# Substitutions in a minibinder for a phage ABA sandwich domain

The target is the phage ABA sandwich domain-containing protein from Enterobacterales.

Target sequence: MKLKTSELTGLALDYAVAIAQRWEIVIITEYSPSTDWEQCGQLIEKYIDDLTHMAFRGDHWVANCRAVLVDDFSIFKTQTGDTPQIAICRAVVAAQSGDEVDIPDELLEGV

Starting binder sequence: NEKEEELKKEEKILHRYLRIEAIYFVFYLAEALGLSDDETQELLDISNRLVPLFMIRYKAANRAAQ

Predicted starting complex, target first:
Amino acid sequence: MKLKTSELTGLALDYAVAIAQRWEIVIITEYSPSTDWEQCGQLIEKYIDDLTHMAFRGDHWVANCRAVLVDDFSIFKTQTGDTPQIAICRAVVAAQSGDEVDIPDELLEGV
Amino acid sequence: NEKEEELKKEEKILHRYLRIEAIYFVFYLAEALGLSDDETQELLDISNRLVPLFMIRYKAANRAAQ
Repeated sequence: MKLKTSELTGLALDYAVAIAQRWEIVIITEYSPSTDWEQCGQLIEKYIDDLTHMAFRGDHWVANCRAVLVDDFSIFKTQTGDTPQIAICRAVVAAQSGDEVDIPDELLEGV
Repeated sequence: NEKEEELKKEEKILHRYLRIEAIYFVFYLAEALGLSDDETQELLDISNRLVPLFMIRYKAANRAAQ
């Protein structure tokens, strides 16, 4: 099922991050960067150019990840999330896989 | 040369500044106008395409003025 990267959470988001890093099938119950700071922290160092907390306008986290180089300047992908880990993971997915991703139906929580 | 390296440094500083300021402006508009999450994301996506295009034109114009 194709879903918007900006709406991914939970197992669907964790799966998308693994695919964005070009992992083959992974044990999804052991990879949870959207909720685990240690795993998310590895993504920050490798992928994230900016992380901003928009506390004065609501409690949102905003992450930027460079995607495509045009001349000397990158086009970035900007994503938000209720937690820093969600924003970071969405930004990595958006930059590496795009604004829509294909998620196996068995990973879709609440649908 | 030293002049070119200074221009590259100035361009990178401006690019980062514009990118960050555009994000703040988008969220300011979203809050002030009550934009949906989808509308806010659309503005972010537009901004992320336009800022580097502006930088390409700025680079050309600024270097031509040297």

All structures here are computed, and their implications for binding are estimates that no experiment has tested.

## Polar contacts and the strand around target Phe76

The first candidate carries R16K, and with it in place, predicted binding stays level. Arg16, on the binder's first helix, forms a salt bridge with target Asp50. Lysine keeps the positive charge but finds no lasting partner, which suggests that this bridge contributes little on balance. The starting design is retained.

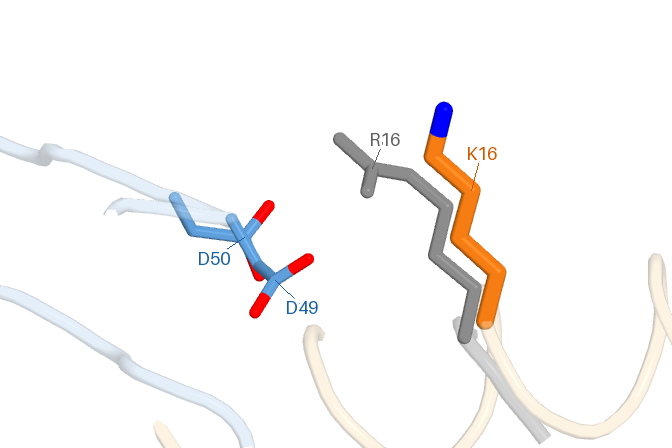
R16K beside target Asp49 and Asp50, with the old side chain in gray, the new one in orange and target residues in blue. In every panel, a dashed line is a polar contact in that particular model; a bond that most other predictions lack is treated as absent in the text.

Predicted affinity after N48P stands below that of the starting design. Asn48, on the binder's second helix, rests against target Phe76 and hydrogen-bonds to its backbone and to target Thr78. Proline cannot make those bonds and tends to kink a helix. Either could explain the loss, though the modeled complex is too uncertain to show what happens. The binder keeps Asn48.

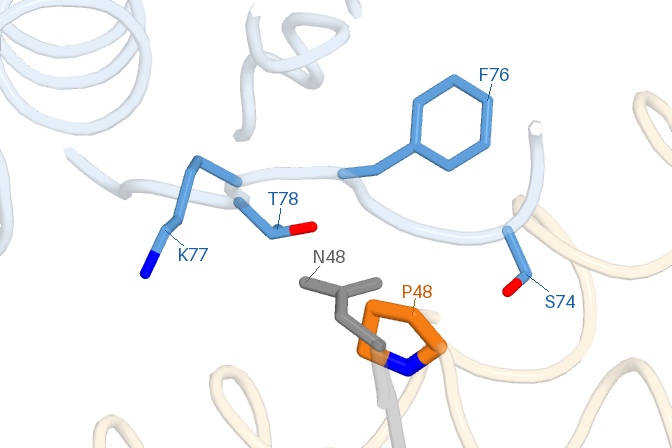
N48P with target Ser74, Phe76, Lys77 and Thr78.

The I56R variant's predicted grip on the target is looser than before. Farther along the second helix, binder Ile56 lies against target Val70, Asp71 and Phe73. Arginine might seem a good partner for the aspartate, but this candidate cannot be placed reliably on the target. A long, charged side chain probably replaces the compact nonpolar contact poorly, and isoleucine stays.

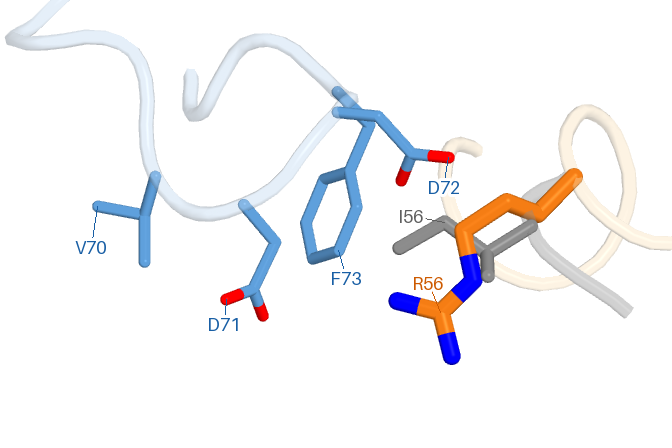
I56R with target Val70, Asp71, Asp72 and Phe73.

Against the target, the Q41E form is predicted to perform on a par with the starting design. On the second helix, binder Gln41 hydrogen-bonds to the backbone of target Thr78, whereas glutamate bonds to target Ser6. Elsewhere, some packing is added, and binder Asp38 and Asp45 no longer sit close to like charges. Exchanging one polar partner for another appears to be an even trade, and the substitution is not kept.

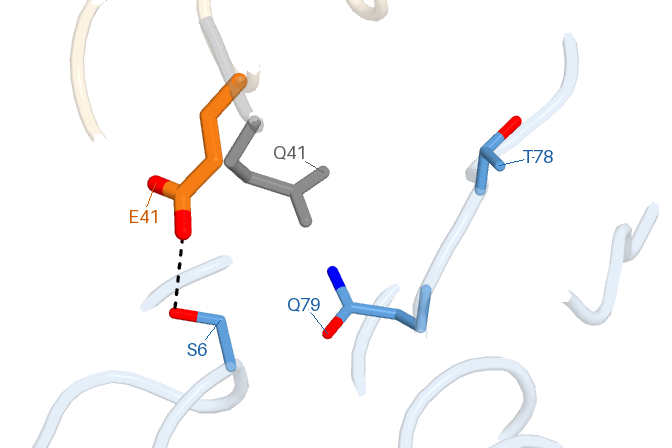
Q41E with target Ser6, Thr78 and Gln79.

The binder with R19I/P52A is a stronger predicted hit than the starting design. On the first helix, binder Ile19 gives up the arginine's salt bridge to target Asp50 but still touches target Phe76, whose ring suits a nonpolar neighbor. On the second, binder Ala52 keeps the proline's contact with target Ile75 and loses that with Ser74. Binder His15 also shifts from target Phe73 to Phe76.

Isoleucine may fit the aromatic surface better, and removing proline may steady the helix, but the substitutions arrive together, so neither can take the credit alone. Both are carried forward in the best design so far.

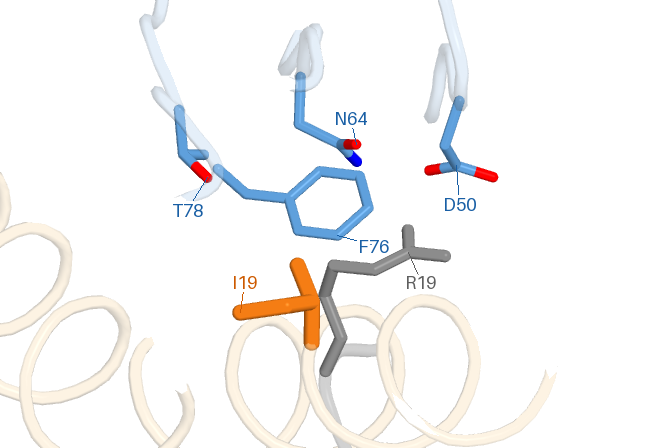
R19I with target Asp50, Asn64, Phe76 and Thr78.

## The binder's loop and the surfaces at target Ile75 and Met54

The binder with L35D/D45E is predicted to underperform the best design so far by a wide margin. In the binder's loop, position 35 keeps its backbone hydrogen bond to target Arg57. On the second helix, Glu45 remains near the like charge of target Asp99, just as the aspartate was. Other contacts disappear, including binder Arg16 with target Phe76. Losing leucine may unsettle the turn between the helices, or the longer acid may worsen the repulsion, but the contacts do not single out a cause. Neither substitution is kept.

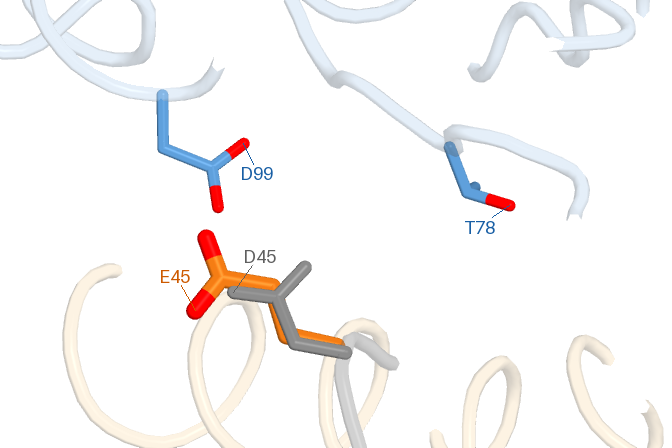
D45E with target Thr78 and Asp99.

With A52G in place, predicted binding falls. The methyl group of binder Ala52 leans on target Ile75, while glycine loses that contact and only grazes target Phe73. Glycine also makes a helix more flexible, so the cost plausibly comes from both poorer packing and a less settled backbone. The candidate is set aside.

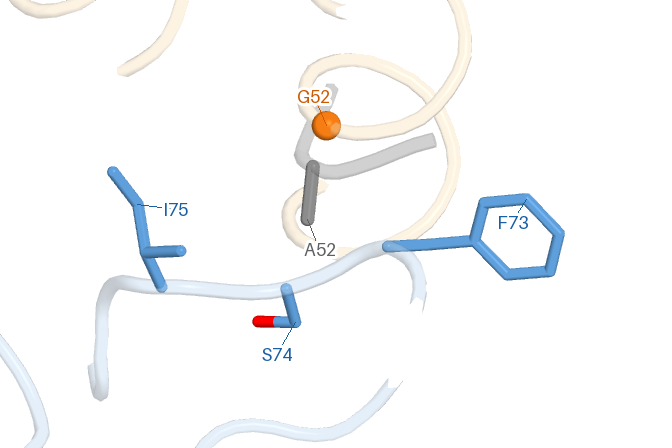
A52G with target Phe73, Ser74 and Ile75.

Computed affinity after Y24R stands below that of the best design so far. Tyr24, on the binder's first helix, lies against target Met54, which arginine hardly reaches. Methionine pairs well with aromatic rings, and a flexible, charged side chain is probably a poor stand-in. Tyrosine is retained.

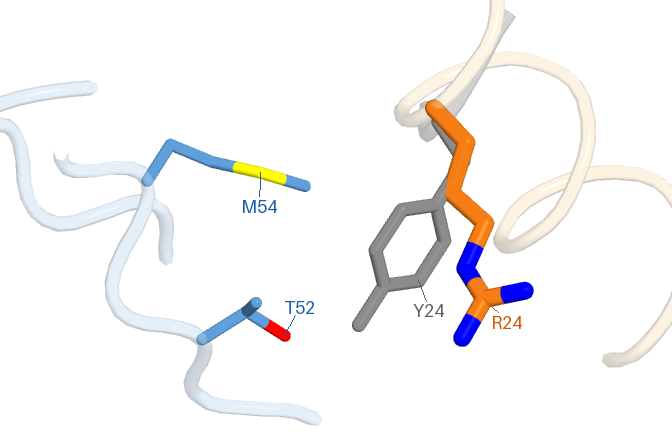
Y24R with target Thr52 and Met54.

The R49I variant's modeled grip on the target is tighter than before. At this position on the binder's second helix, both arginine and isoleucine touch target Ile75. The partner is unchanged, but isoleucine offers it a branched hydrocarbon surface with no charge to keep hydrated, which is a likely reason for the gain. Binder Glu11 and His15 also regain contact with target Phe73, although a few contacts elsewhere lapse. R49I joins the best design so far.

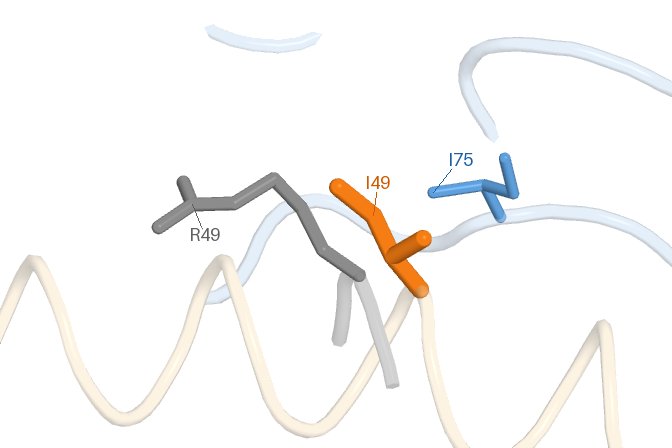
R49I with target Ile75.

## Around target Phe73 and Phe56

The A52S form is predicted to perform worse against the target than the best design so far. In that design, binder Ala52 only brushes target Ser74 and Ile75. Serine touches target Phe73 and hydrogen-bonds to the backbone of Ser74, while binder Glu11 and His15 lose their hold on the same phenylalanine. A new hydrogen bond need not be a net gain: the hydroxyl must give up water to form it, which may cost too much among these nonpolar neighbors. Serine is not adopted.

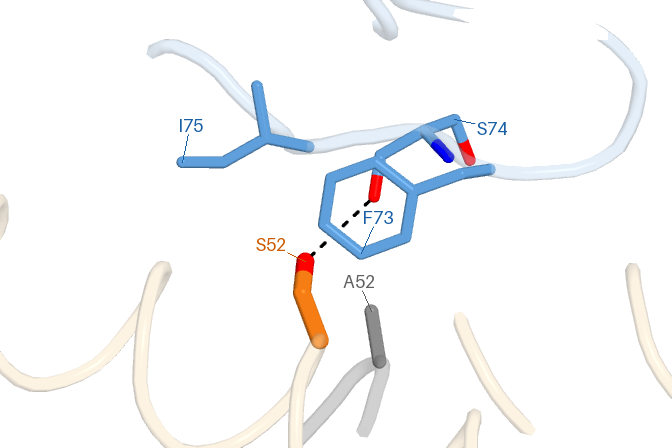
A52S with target Phe73, Ser74 and Ile75.

The binder with M55W is a far weaker predicted hit than the best design so far. Met55, on the binder's second helix, nestles against target Phe73, whereas tryptophan makes no persistent contact with the target. Binder Glu11 and His15 come away from that ring as well. The rigid indole probably cannot fit where flexible methionine does, and so disturbs the surrounding cluster. Methionine stays.

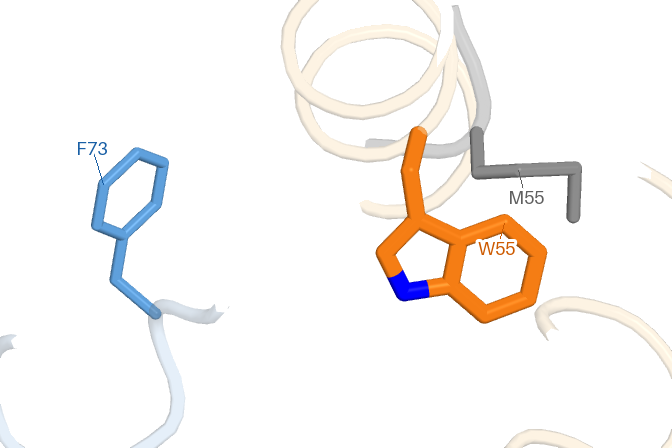
M55W with target Phe73.

The binder with Y28F/E31R is expected to underperform the best design so far. Both positions lie on the binder's first helix, and neither original residue consistently touches the target. Binder Phe28 remains out of contact, while Arg31 reaches target Phe56 and the adjacent binder Ala30 loses its backbone hydrogen bond to target Arg57. Reversing a charge near that target arginine may be unfavorable, but the effect cannot be separated from removal of the tyrosine hydroxyl. The pair is dropped.

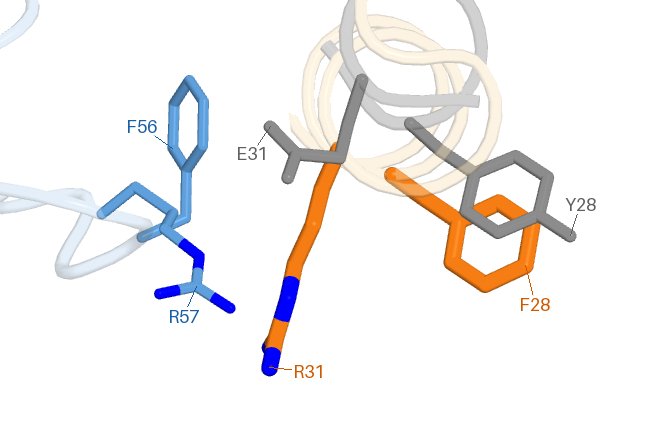
Y28F/E31R with target Phe56 and Arg57.

With A52F in place, predicted binding falls sharply. Where binder Ala52 makes only glancing contact, phenylalanine spreads across target Val70, Phe73 and Ile75. Meanwhile, binder Asp37 loses its salt bridge with target Arg57, and binder His15 leaves target Ser74. The ring may be too large for the space and force the helices to sit differently, so broader local contact can still mean a poorer overall fit. The substitution is discarded.

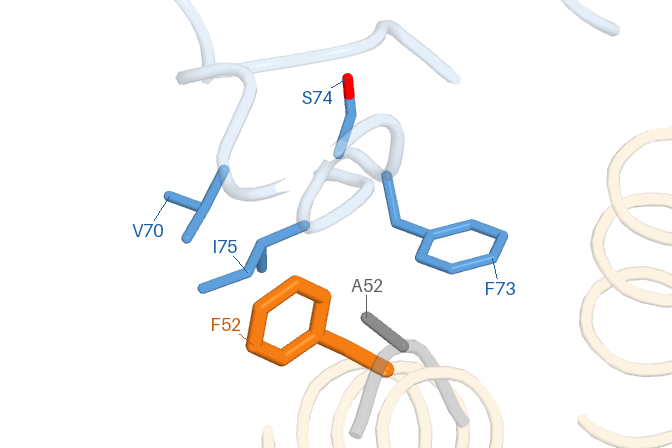
A52F with target Val70, Phe73, Ser74 and Ile75.

Predicted affinity after A52V stands above that of the best design so far. Binder Val52 turns the light touch of alanine into packing against target Phe73 and Ile75, and binder Tyr24 gains contact with target Phe56. Taken together, the variants suggest a small nonpolar space: glycine and alanine underfill it, serine is too polar, and phenylalanine is too bulky. Valine is carried forward along with R19I and R49I.

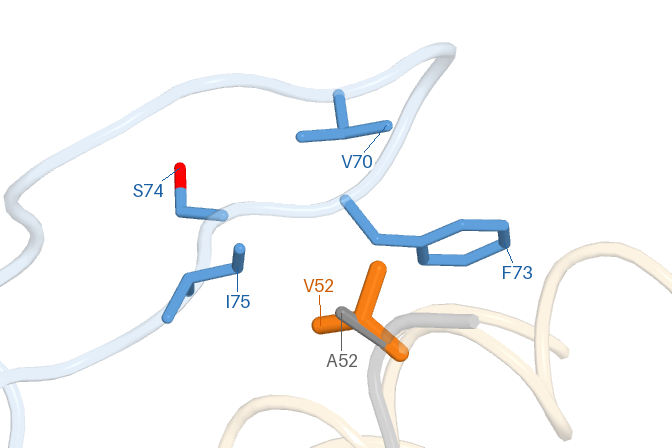
A52V with target Val70, Phe73, Ser74 and Ile75.

## The binder's first helix and the rim of the interface

The H15F variant's predicted grip on the target is much looser than before. Binder His15 touches target Phe73 and Phe76, while phenylalanine meets Phe73 and Ser74 instead. Packing is also lost along the first helix, between binder Glu11, Ile23 and Tyr24 and target Phe73, Thr78 and Phe56, respectively. Despite the aromatic neighborhood, the smaller, more polar histidine ring seems to seat this helix better, and it is retained.

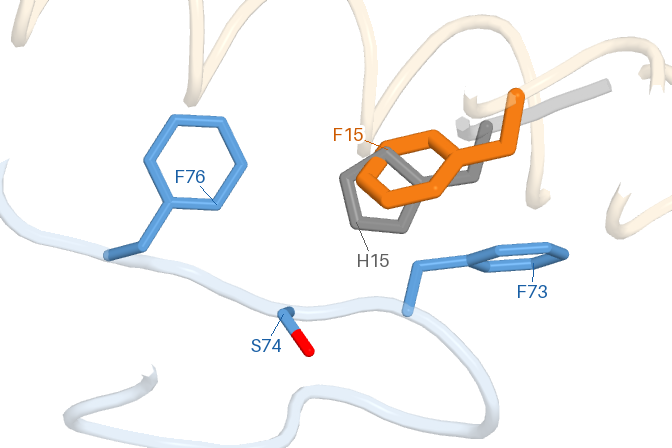
H15F with target Phe73, Ser74 and Phe76.

Against the target, the I20L form is computed to perform on a par with the best design so far. Binder Ile20 rests on target Asp50, whereas leucine just skims target Thr52. A hydrocarbon side chain against an aspartate is probably a modest contact, leaving little to lose. With no clear gain, isoleucine stays.

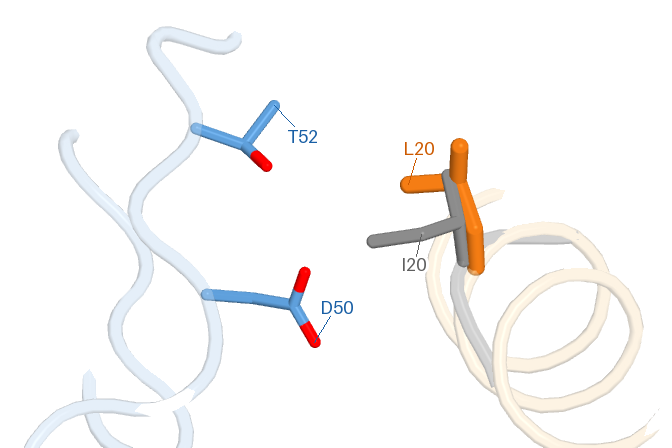
I20L with target Asp50 and Thr52.

The binder combining H15F/I20L is a far weaker predicted hit than the best design so far. Binder Leu20 again skims target Thr52, but this time binder Phe15 touches target Phe76 as well as Phe73 and Ser74. Losing the contact with target Phe76 therefore cannot be the common explanation. Both H15F candidates do separate binder Glu11 from target Phe73 and binder Ile23 from target Thr78. The single substitutions point to H15F as the main cause, and the pair is not kept.

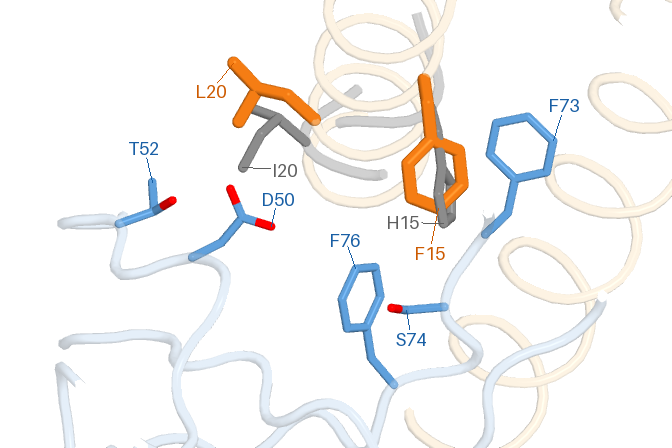
H15F/I20L with target Asp50, Thr52, Phe73, Ser74 and Phe76.

The binder with N62R is predicted to match the best design so far. Near the end of the binder's second helix, neither asparagine nor arginine holds a contact with the target, which probably explains the indifference. Binder Glu11 no longer lies near the like charge of target Asp72, without evident benefit. The substitution is left out.

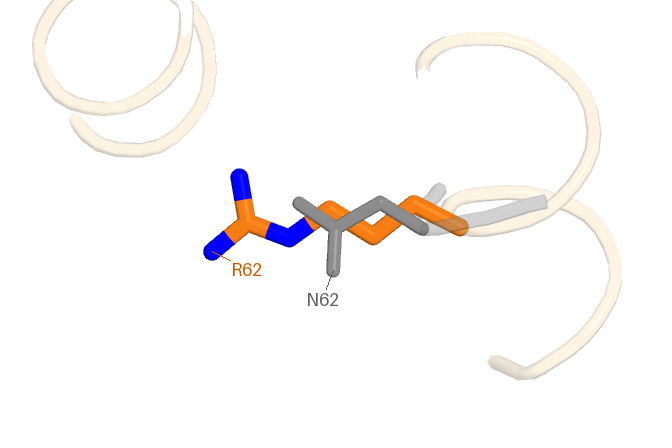
N62R, with no target residue near enough to be drawn.

## The interface as a whole

The best design overall carries R19I/R49I/P52V relative to the start. It is predicted to bind far better than the starting design, and its interface is modeled with confidence.

Final binder sequence: NEKEEELKKEEKILHRYLIIEAIYFVFYLAEALGLSDDETQELLDISNILVVLFMIRYKAANRAAQ

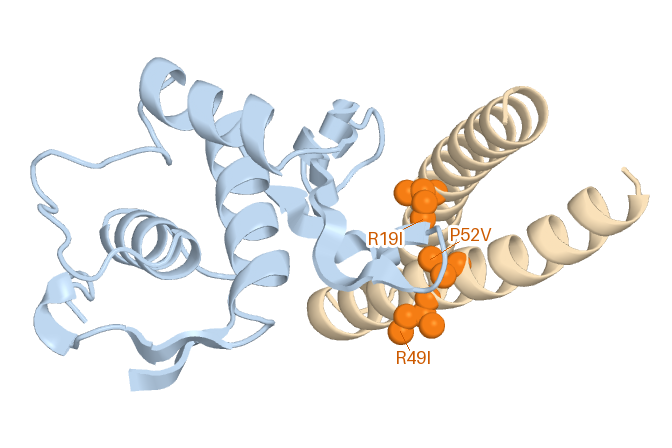
The whole final complex, with the target in pale blue, the binder in pale orange and side chains that differ from the start as orange spheres.

The predictions favor a binder that covers target Phe73, Ile75 and Phe76 with closely fitted, mostly nonpolar side chains. On the binder's second helix, that means isoleucine at 49, a small branched valine at 52, flexible methionine at 55 and isoleucine at 56, with Asn48 supplying hydrogen bonds to the target strand. On the first helix, they favor histidine at 15 and an aromatic residue at 24 against target Met54. Binder Ile19 fits this pattern too, though its benefit is never isolated. Binder positions 16, 20, 41 and 62 tolerate the replacements tried.

The predictions disfavor bulky rings at binder positions 52 and 55, phenylalanine at 15, arginine at 24 or 56, proline at 48, and glycine or serine at 52, along with the pairs L35D/D45E and Y28F/E31R. Above all, they favor matching each side chain's size and polarity to the surface around target Phe73 and Ile75.